# Shaping a minibinder for a Vibrio Ref nuclease

The binder covers a largely helical surface, bordered by loops, on a Ref family recombination enhancement nuclease from Vibrio. Hydrophobic side chains lie there among lysines and glutamates.

Target sequence: MKGRTPTAEEKRIMDAIGRLPCIACWLHGRENPVISLHHVFGRVGERAHAYVLPLCCYHHDTLLEADKRAQYPDMIPIHAKGKYGGKAQWKIHNGTETELLFKVYKLSGLPLELLENIYPQHSEH

Starting 65-residue minibinder: NFLVKDSNGGYQTFTSEERKVVRRLLKIHEKKMAEIKRKEPGKVTKEEWDKLVEYRDFAKKILSQ

This is the structural model for those sequences.
């Protein structure tokens, strides 16, 4: 399913969060301003573009050079693009994605109310 | 791209007003989880369900601060 176009509210959220450095690097005492936005619940659902995390490539989708992995065990790509990616190992080093959503909202100054209906179903009735 | 910066811990605690919002979020979220349980599990993957559980658990952690 193709992702849908963000609403004006979602664009404002993405812009605010997109100004943060990599949240995973930041938790480990490093500042890395080169990021992309990871969609925690994909791009399709209602409010999907509100649930984004700023991640550097090494936390998002790019495998760190093998000789550096022991020094930076948290730098695991959350997407299963490489052999060593995966959410289970990522959570061990970086915390859960939903924990990080609360953190980035607070850090960006976004109202926490915007995390309402984080998993909306199309037809609730 | 490996800059070391001391974090100010800017989310270490949530204010009284923020906790009021989190309590409302948790109530809505638990209602949603109950509704999902009544529907077929095929509408929500195991990975998606685990994220809903993680949200609930972290919201409860915030409220225990």
């Amino acid at each position: 399913m193709k992702g849908r176009t963000p609403t004006a509210e979602e664009k404002r959220i993405m812009d605010a969060i997109g100004r943060l450095p990599c949240i995973a690097c930041w938790l480990h005492g490093r500042e890395n301003p080169v990021i992309s936005l990871h969609h925690v619940f994909g791009r399709v659902g209602e409010r999907a573009h509100a649930y984004v995390l700023p991640l550097c490539c090494y936390h998002h989708d790019t495998l760190l050079e093998a000789d550096k992995r022991a020094q930076y065990p948290d730098m695991i790509p959350i997407h299963a693009k490489g052999k060593y990616g995966g959410k289970a190992q990522w959570k061990i080093h970086n915390g859960t994605e939903t924990e990080l959503l609360f953190k980035v909202y607070k850090l960006s100054g976004l109202p926490l109310e915007l995390l309402e209906n984080i998993y909306p179903q199309h037809s609730e009735h | 791209n490996f800059l070391v910066k001391d974090s100010n811990g800017g989310y270490q605690t949530f204010t009284s007003e923020e906790r009021k919002v989190v309590r409302r979020l948790l109530k809505i979220h638990e209602k949603k989880m109950a509704e999902i349980k009544r529907k077929e599990p095929g509408k929500v993957t195991k990975e998606e369900w685990d994220k809903l559980v993680e949200y609930r658990d972290f919201a409860k952690k915030i409220l225990s601060q």

Every complex here is modeled, and every outcome is predicted rather than measured. Each design is compared with the working design, the best so far, and only improvements carry forward. Residues belong to the binder unless marked as the target's.

## Tyr11 to Phe, Gln12 to Met

Can these substitutions be regarded as beneficial for engaging the target?

Result: Yes, they are predicted to be beneficial, and both carry forward. The binder shifts, and position 11 in strand 2 leaves target Lys106. Unlike glutamine, Met12 rests against target Trp26, Lys103, Lys106 and Leu107, suggesting that a flexible hydrophobic chain suits this patch.

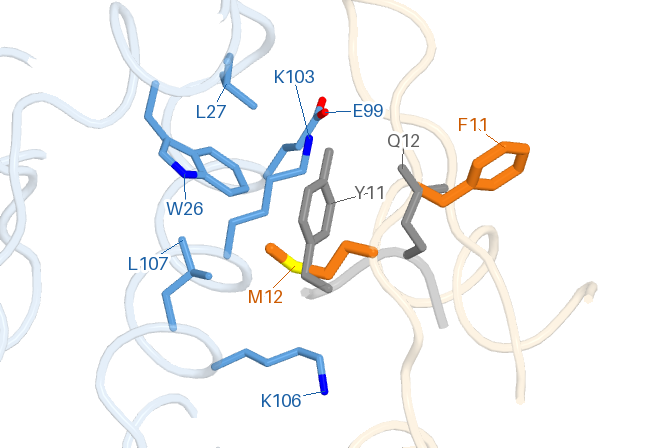
Gln12 to Met and Tyr11 to Phe, with old side chains gray, new ones orange, and target residues including Trp26, Lys103 and Lys106 blue. Each close-up shows one of several predicted models, with close polar atoms joined by dashes; the discussion ignores those that don't recur across predictions.

## Lys43 to Tyr, Tyr55 to Ser

Does this pair strengthen or weaken the complex?

Result: It greatly weakens the modeled complex. Loop residue Tyr43 hydrogen-bonds to target His122, but in helix 2, Ser55 loses target Phe102, Leu115 and Ile118. Removing the ring probably leaves a hydrophobic hollow unfilled.

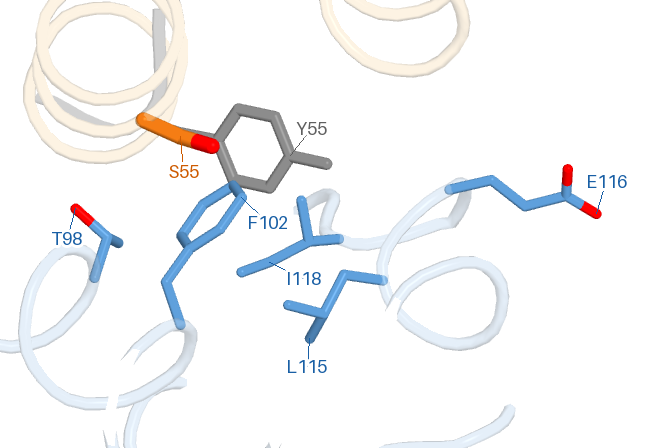
Tyr55 to Ser, with target Phe102, Leu115 and Ile118.

## Phe14 to Leu, Glu18 to Arg

How would these substitutions change the interaction?

Result: They are predicted to weaken it severely, leaving no reliable placement. Both original residues touch target Lys106 and Leu112. Arginine in helix 1 may replace Glu18's salt bridge to that lysine with repulsion.

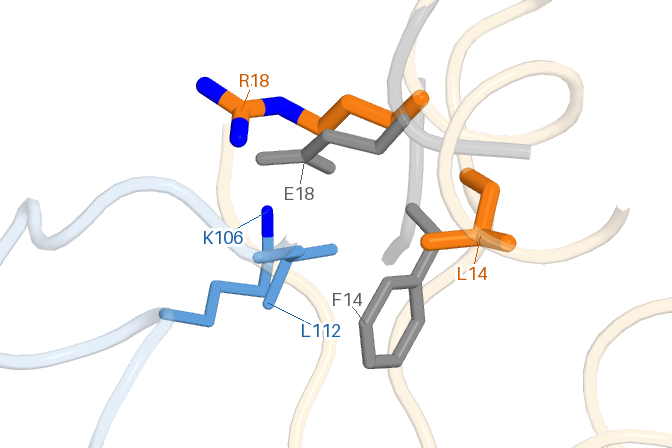
Phe14 to Leu and Glu18 to Arg, overlaid on the earlier pose, with target Lys106 and Leu112.

## Leu52 to Trp, Tyr55 to Trp

Can two tryptophans in helix 2 be considered beneficial?

Result: No, they are predicted to be roughly neutral. Trp52 gains packing against target Phe41, Tyr119 and Pro120. Trp55 preserves tyrosine's packing but lacks its hydrogen bond to target Leu115, and Met12 loses some contacts. Gains and losses may cancel.

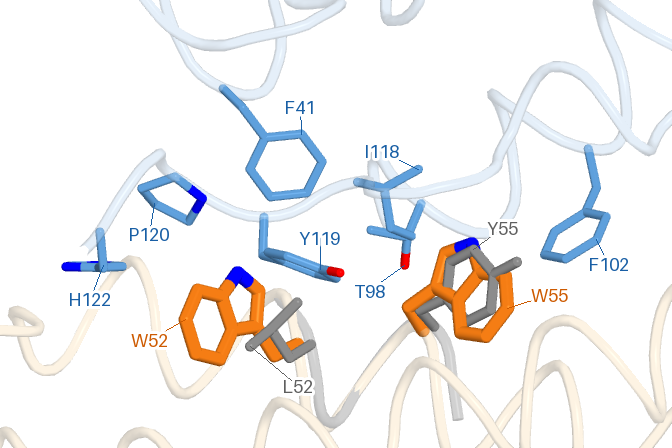
Leu52 to Trp and Tyr55 to Trp, with target Phe41, Phe102 and Tyr119.

## Thr13 to Ile, Tyr55 to Phe

Do these substitutions strengthen or weaken the complex?

Result: They strengthen it in the prediction and join the working design. Ile13 retains the backbone hydrogen bond to target Lys106. Phe55 packs against target Leu115 instead of hydrogen-bonding to its backbone, suggesting the hydroxyl is dispensable. Elsewhere, Asp6 and Ser7 gain bonds to target Lys103 and Glu99, respectively.

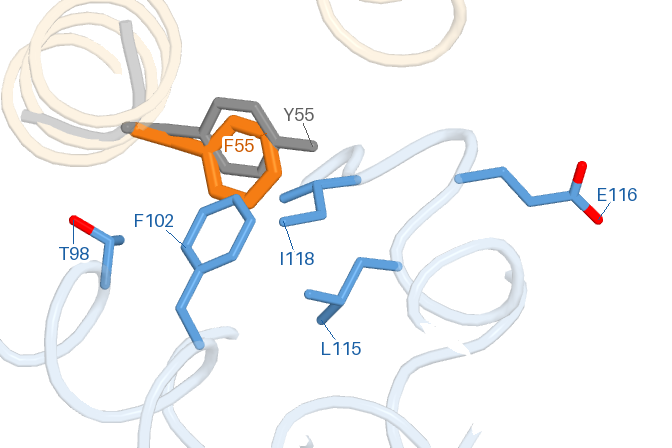
Tyr55 to Phe, with target Phe102, Leu115 and Ile118.

## Met12 to Glu, Glu47 to Gly

How would this pair alter the interaction?

Result: It would sharply weaken predicted binding. Glu12 pairs with target Lys103 but leaves target Phe102 and approaches the target's like-charged Glu99. Gly47 forfeits a salt bridge to target Lys87 and may loosen helix 2.

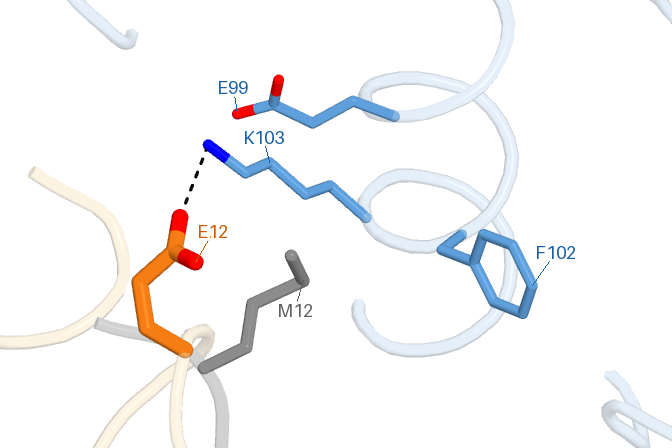
Met12 to Glu, with target Glu99, Phe102 and Lys103.

## Ser7 to Thr, Met12 to Glu, Glu48 to Gln, Phe55 to Tyr

Can this set be regarded as beneficial?

Result: No, it is predicted to be highly detrimental. Loop residue Thr7 loses serine's hydrogen bonds to target Glu99, and Glu12 trades target Phe102 and Lys103 for Lys106. These losses may matter most, since Gln48 keeps its packing and Tyr55 resumes its earlier contacts.

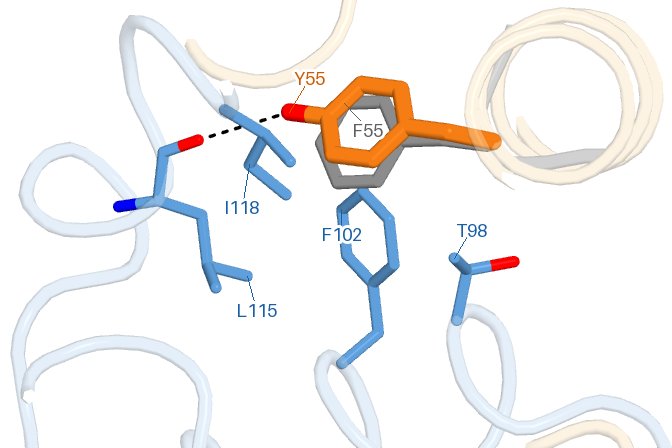
Phe55 to Tyr, with target Thr98, Phe102 and Leu115.

## Ser7 to Ala, Glu18 to Asp, Glu35 to Leu, Glu47 to Gln

Does this combination strengthen or weaken the complex?

Result: It weakens the computed complex. Ala7 loses the hydrogen bonds to target Glu99, and neutral Gln47 cannot form a salt bridge with target Lys87, both plausible costs. Asp18 preserves glutamate's contacts, while position 35 still has no stable partner.

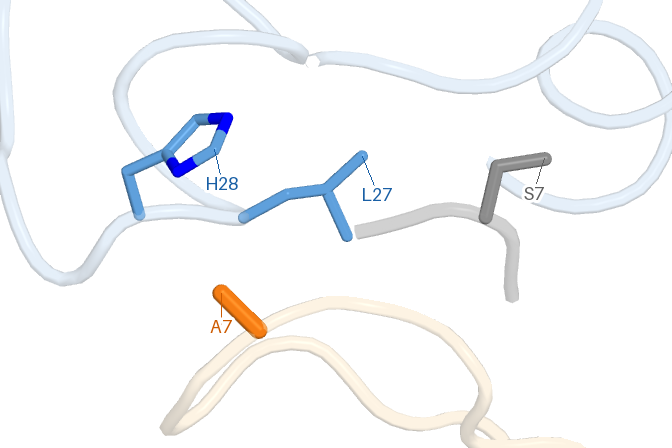
Ser7 to Ala, with the old binder overlaid on the new pose, near target Leu27 and His28.

## Phe14 to Tyr, Val44 to Tyr

How would these tyrosines change the interaction?

Result: They are expected to weaken it greatly. Tyr14 keeps phenylalanine's partners, and loop residue Tyr44 engages target Pro120 and His122. Asp6 and Ser7 lose bonds, but the contacts do not readily explain so large a decline.

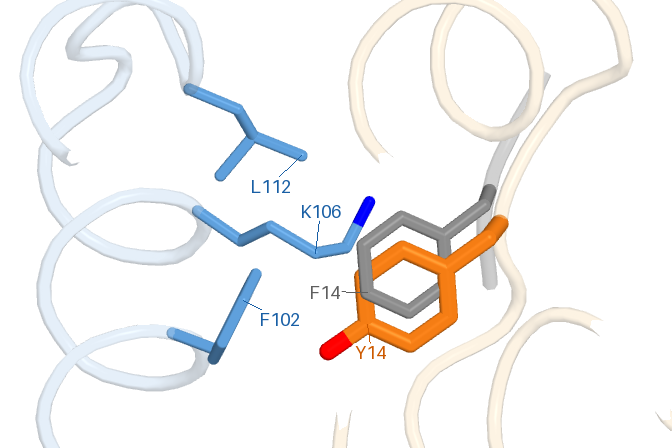
Phe14 to Tyr, with target Phe102, Lys106 and Leu112.

## Ser7 to Tyr, Met12 to Asp, Val44 to Thr, Glu48 to Ala

Can these substitutions be considered helpful for engagement?

Result: No, predicted binding suffers badly. The binder shifts, with Tyr7 leaving target Glu99 for target Trp26 and Leu27. Asp12 exchanges methionine's packing for a salt bridge to target Lys103, perhaps a poor trade. Contacts at 44 and 48 change little.

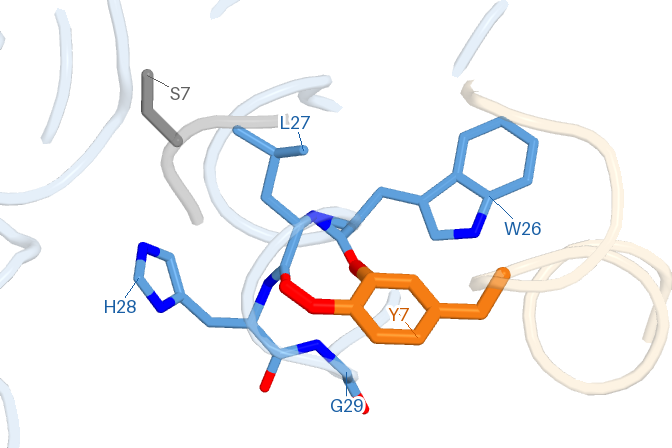
Ser7 to Tyr, with the old binder overlaid on the new pose, near target Trp26 and Leu27.

## Glu48 to Arg, Lys51 to Met, Phe55 to Asp, Phe58 to Arg

Does this reworking of helix 2 strengthen or weaken the complex?

Result: It drastically weakens the predicted complex, and no dependable arrangement emerges. Charges replace two rings that cover target Phe102, and methionine cannot reproduce Lys51's salt bridge to target Glu97. Either could disrupt the interface.

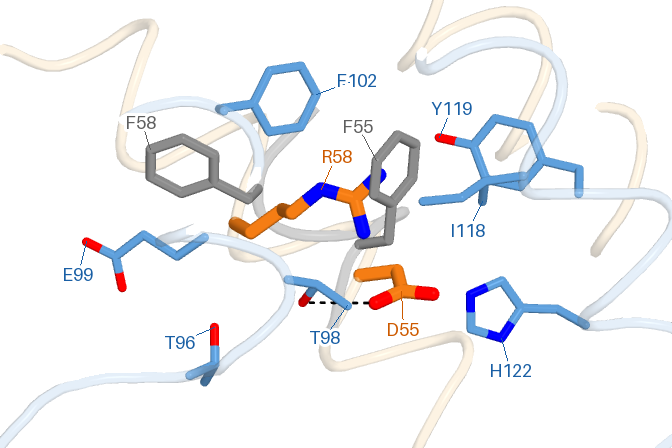
Phe55 to Asp and Phe58 to Arg, with target Glu99, Phe102 and Ile118.

## Glu47 to Tyr, Phe55 to Met

How would this pair affect the interaction?

Result: Modeled binding would be much weaker. Tyr47 replaces the salt bridge to target Lys87 with a hydrogen bond. Met55 loses target Leu115 and the backbone hydrogen bond to target Thr98; a flexible chain may fit less snugly than a ring.

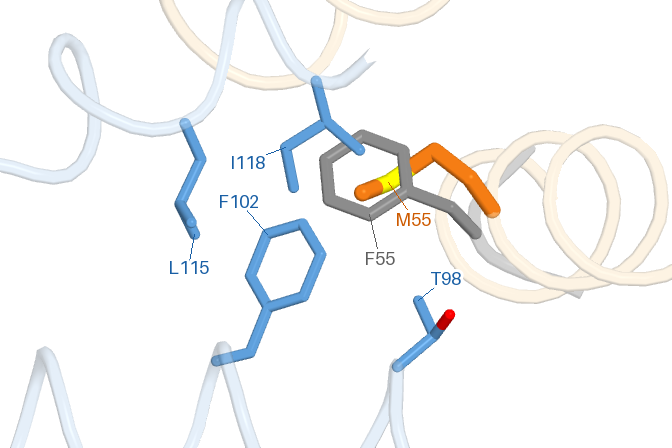
Phe55 to Met, with target Thr98, Phe102 and Leu115.

## Asp6 to Tyr, Ile36 to Trp

Can these larger side chains be regarded as beneficial?

Result: No, they are predicted to be detrimental. Trp36 in helix 1 adds contact with target His122, but Tyr6 in strand 1 loses the salt bridge to target Lys103. Ser7 and Asn8 also lose hydrogen bonds, suggesting a disturbed loop.

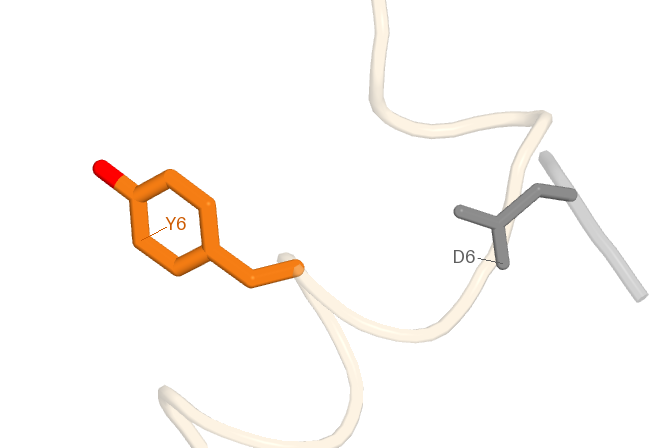
Asp6 to Tyr, with the old binder overlaid on the new pose.

## Lys39 to Arg, Lys51 to Arg

Do these arginines strengthen or weaken the complex?

Result: They greatly weaken it in the prediction. Position 39 remains unengaged, and Arg51 retains lysine's bonds to target Val40 and Glu97. The contacts leave this outcome unexplained.

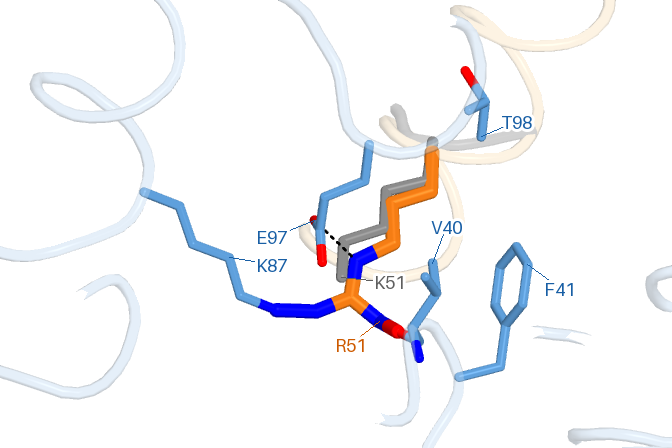
Lys51 to Arg, with target Val40, Phe41 and Glu97.

## Asp6 to Leu, Phe11 to Tyr, Val21 to Thr, Glu48 to Leu

How would this combination change the interaction?

Result: It is predicted to strengthen it, and all four carry forward. Leu48 extends its position's packing from target Pro120 to target Phe41, a fitting hydrophobic partner. Leu6 gives up a salt bridge but rests against target Glu99, possibly relieving repulsion. Thr21 in helix 1 adds a hydrogen bond to target Glu113, while position 11 still only grazes target Lys103. No substitution can be credited alone.

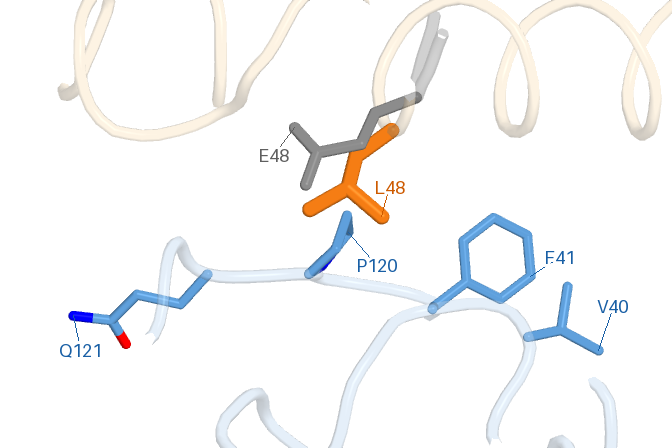
Glu48 to Leu, with target Phe41 and Pro120.

## Ser7 to Pro, Glu40 to Asp, Phe55 to Leu, Phe58 to Tyr

Can this set be considered beneficial?

Result: No, it is predicted to be very harmful. The binder shifts, and Pro7 and Asp40 lose hydrogen bonds to target Glu99 and Tyr119, respectively. Tyr58 still meets target Phe102, but Leu55, perhaps too small, loses both that ring and target Leu115.

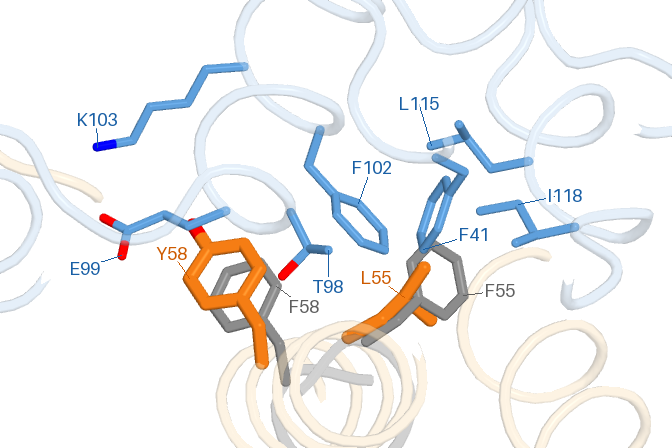
Phe55 to Leu and Phe58 to Tyr, with target Thr98, Phe102 and Leu115.

## What this target wants from a binder

The best design, predicted to bind far better than the start, carries Asp6 to Leu, Gln12 to Met, Thr13 to Ile, Val21 to Thr, Glu48 to Leu and Tyr55 to Phe.

Final sequence: NFLVKLSNGGYMIFTSEERKTVRRLLKIHEKKMAEIKRKEPGKVTKELWDKLVEFRDFAKKILSQ

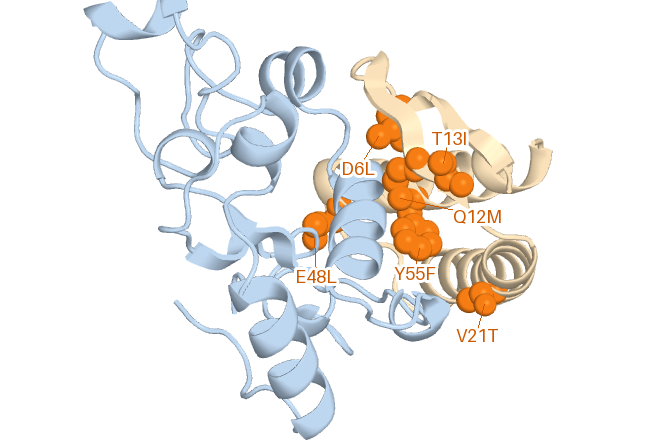
The final complex, with the target pale blue, the binder pale orange and substituted side chains as orange spheres.

Because substitutions come in groups, individual preferences are inferences. The predictions favor hydrophobic cover around target Phe102, supplied by Met12, Phe14, Phe58 and an aromatic ring at 55, preferably phenylalanine. They also favor leucines at 6 and 48, beside target Glu99 and Phe41, respectively.

Around this core, they favor salt bridges from Glu18, Glu47 and Lys51 to target Lys106, Lys87 and Glu97, respectively, and small hydroxyl-bearing side chains at 7 and 21. They disfavor designs with acids at 12, nonaromatic residues at 55, or replacements for Ser7 or Glu47. Even conservative substitutions at 14 and 51 appear only in designs predicted to bind much more weakly.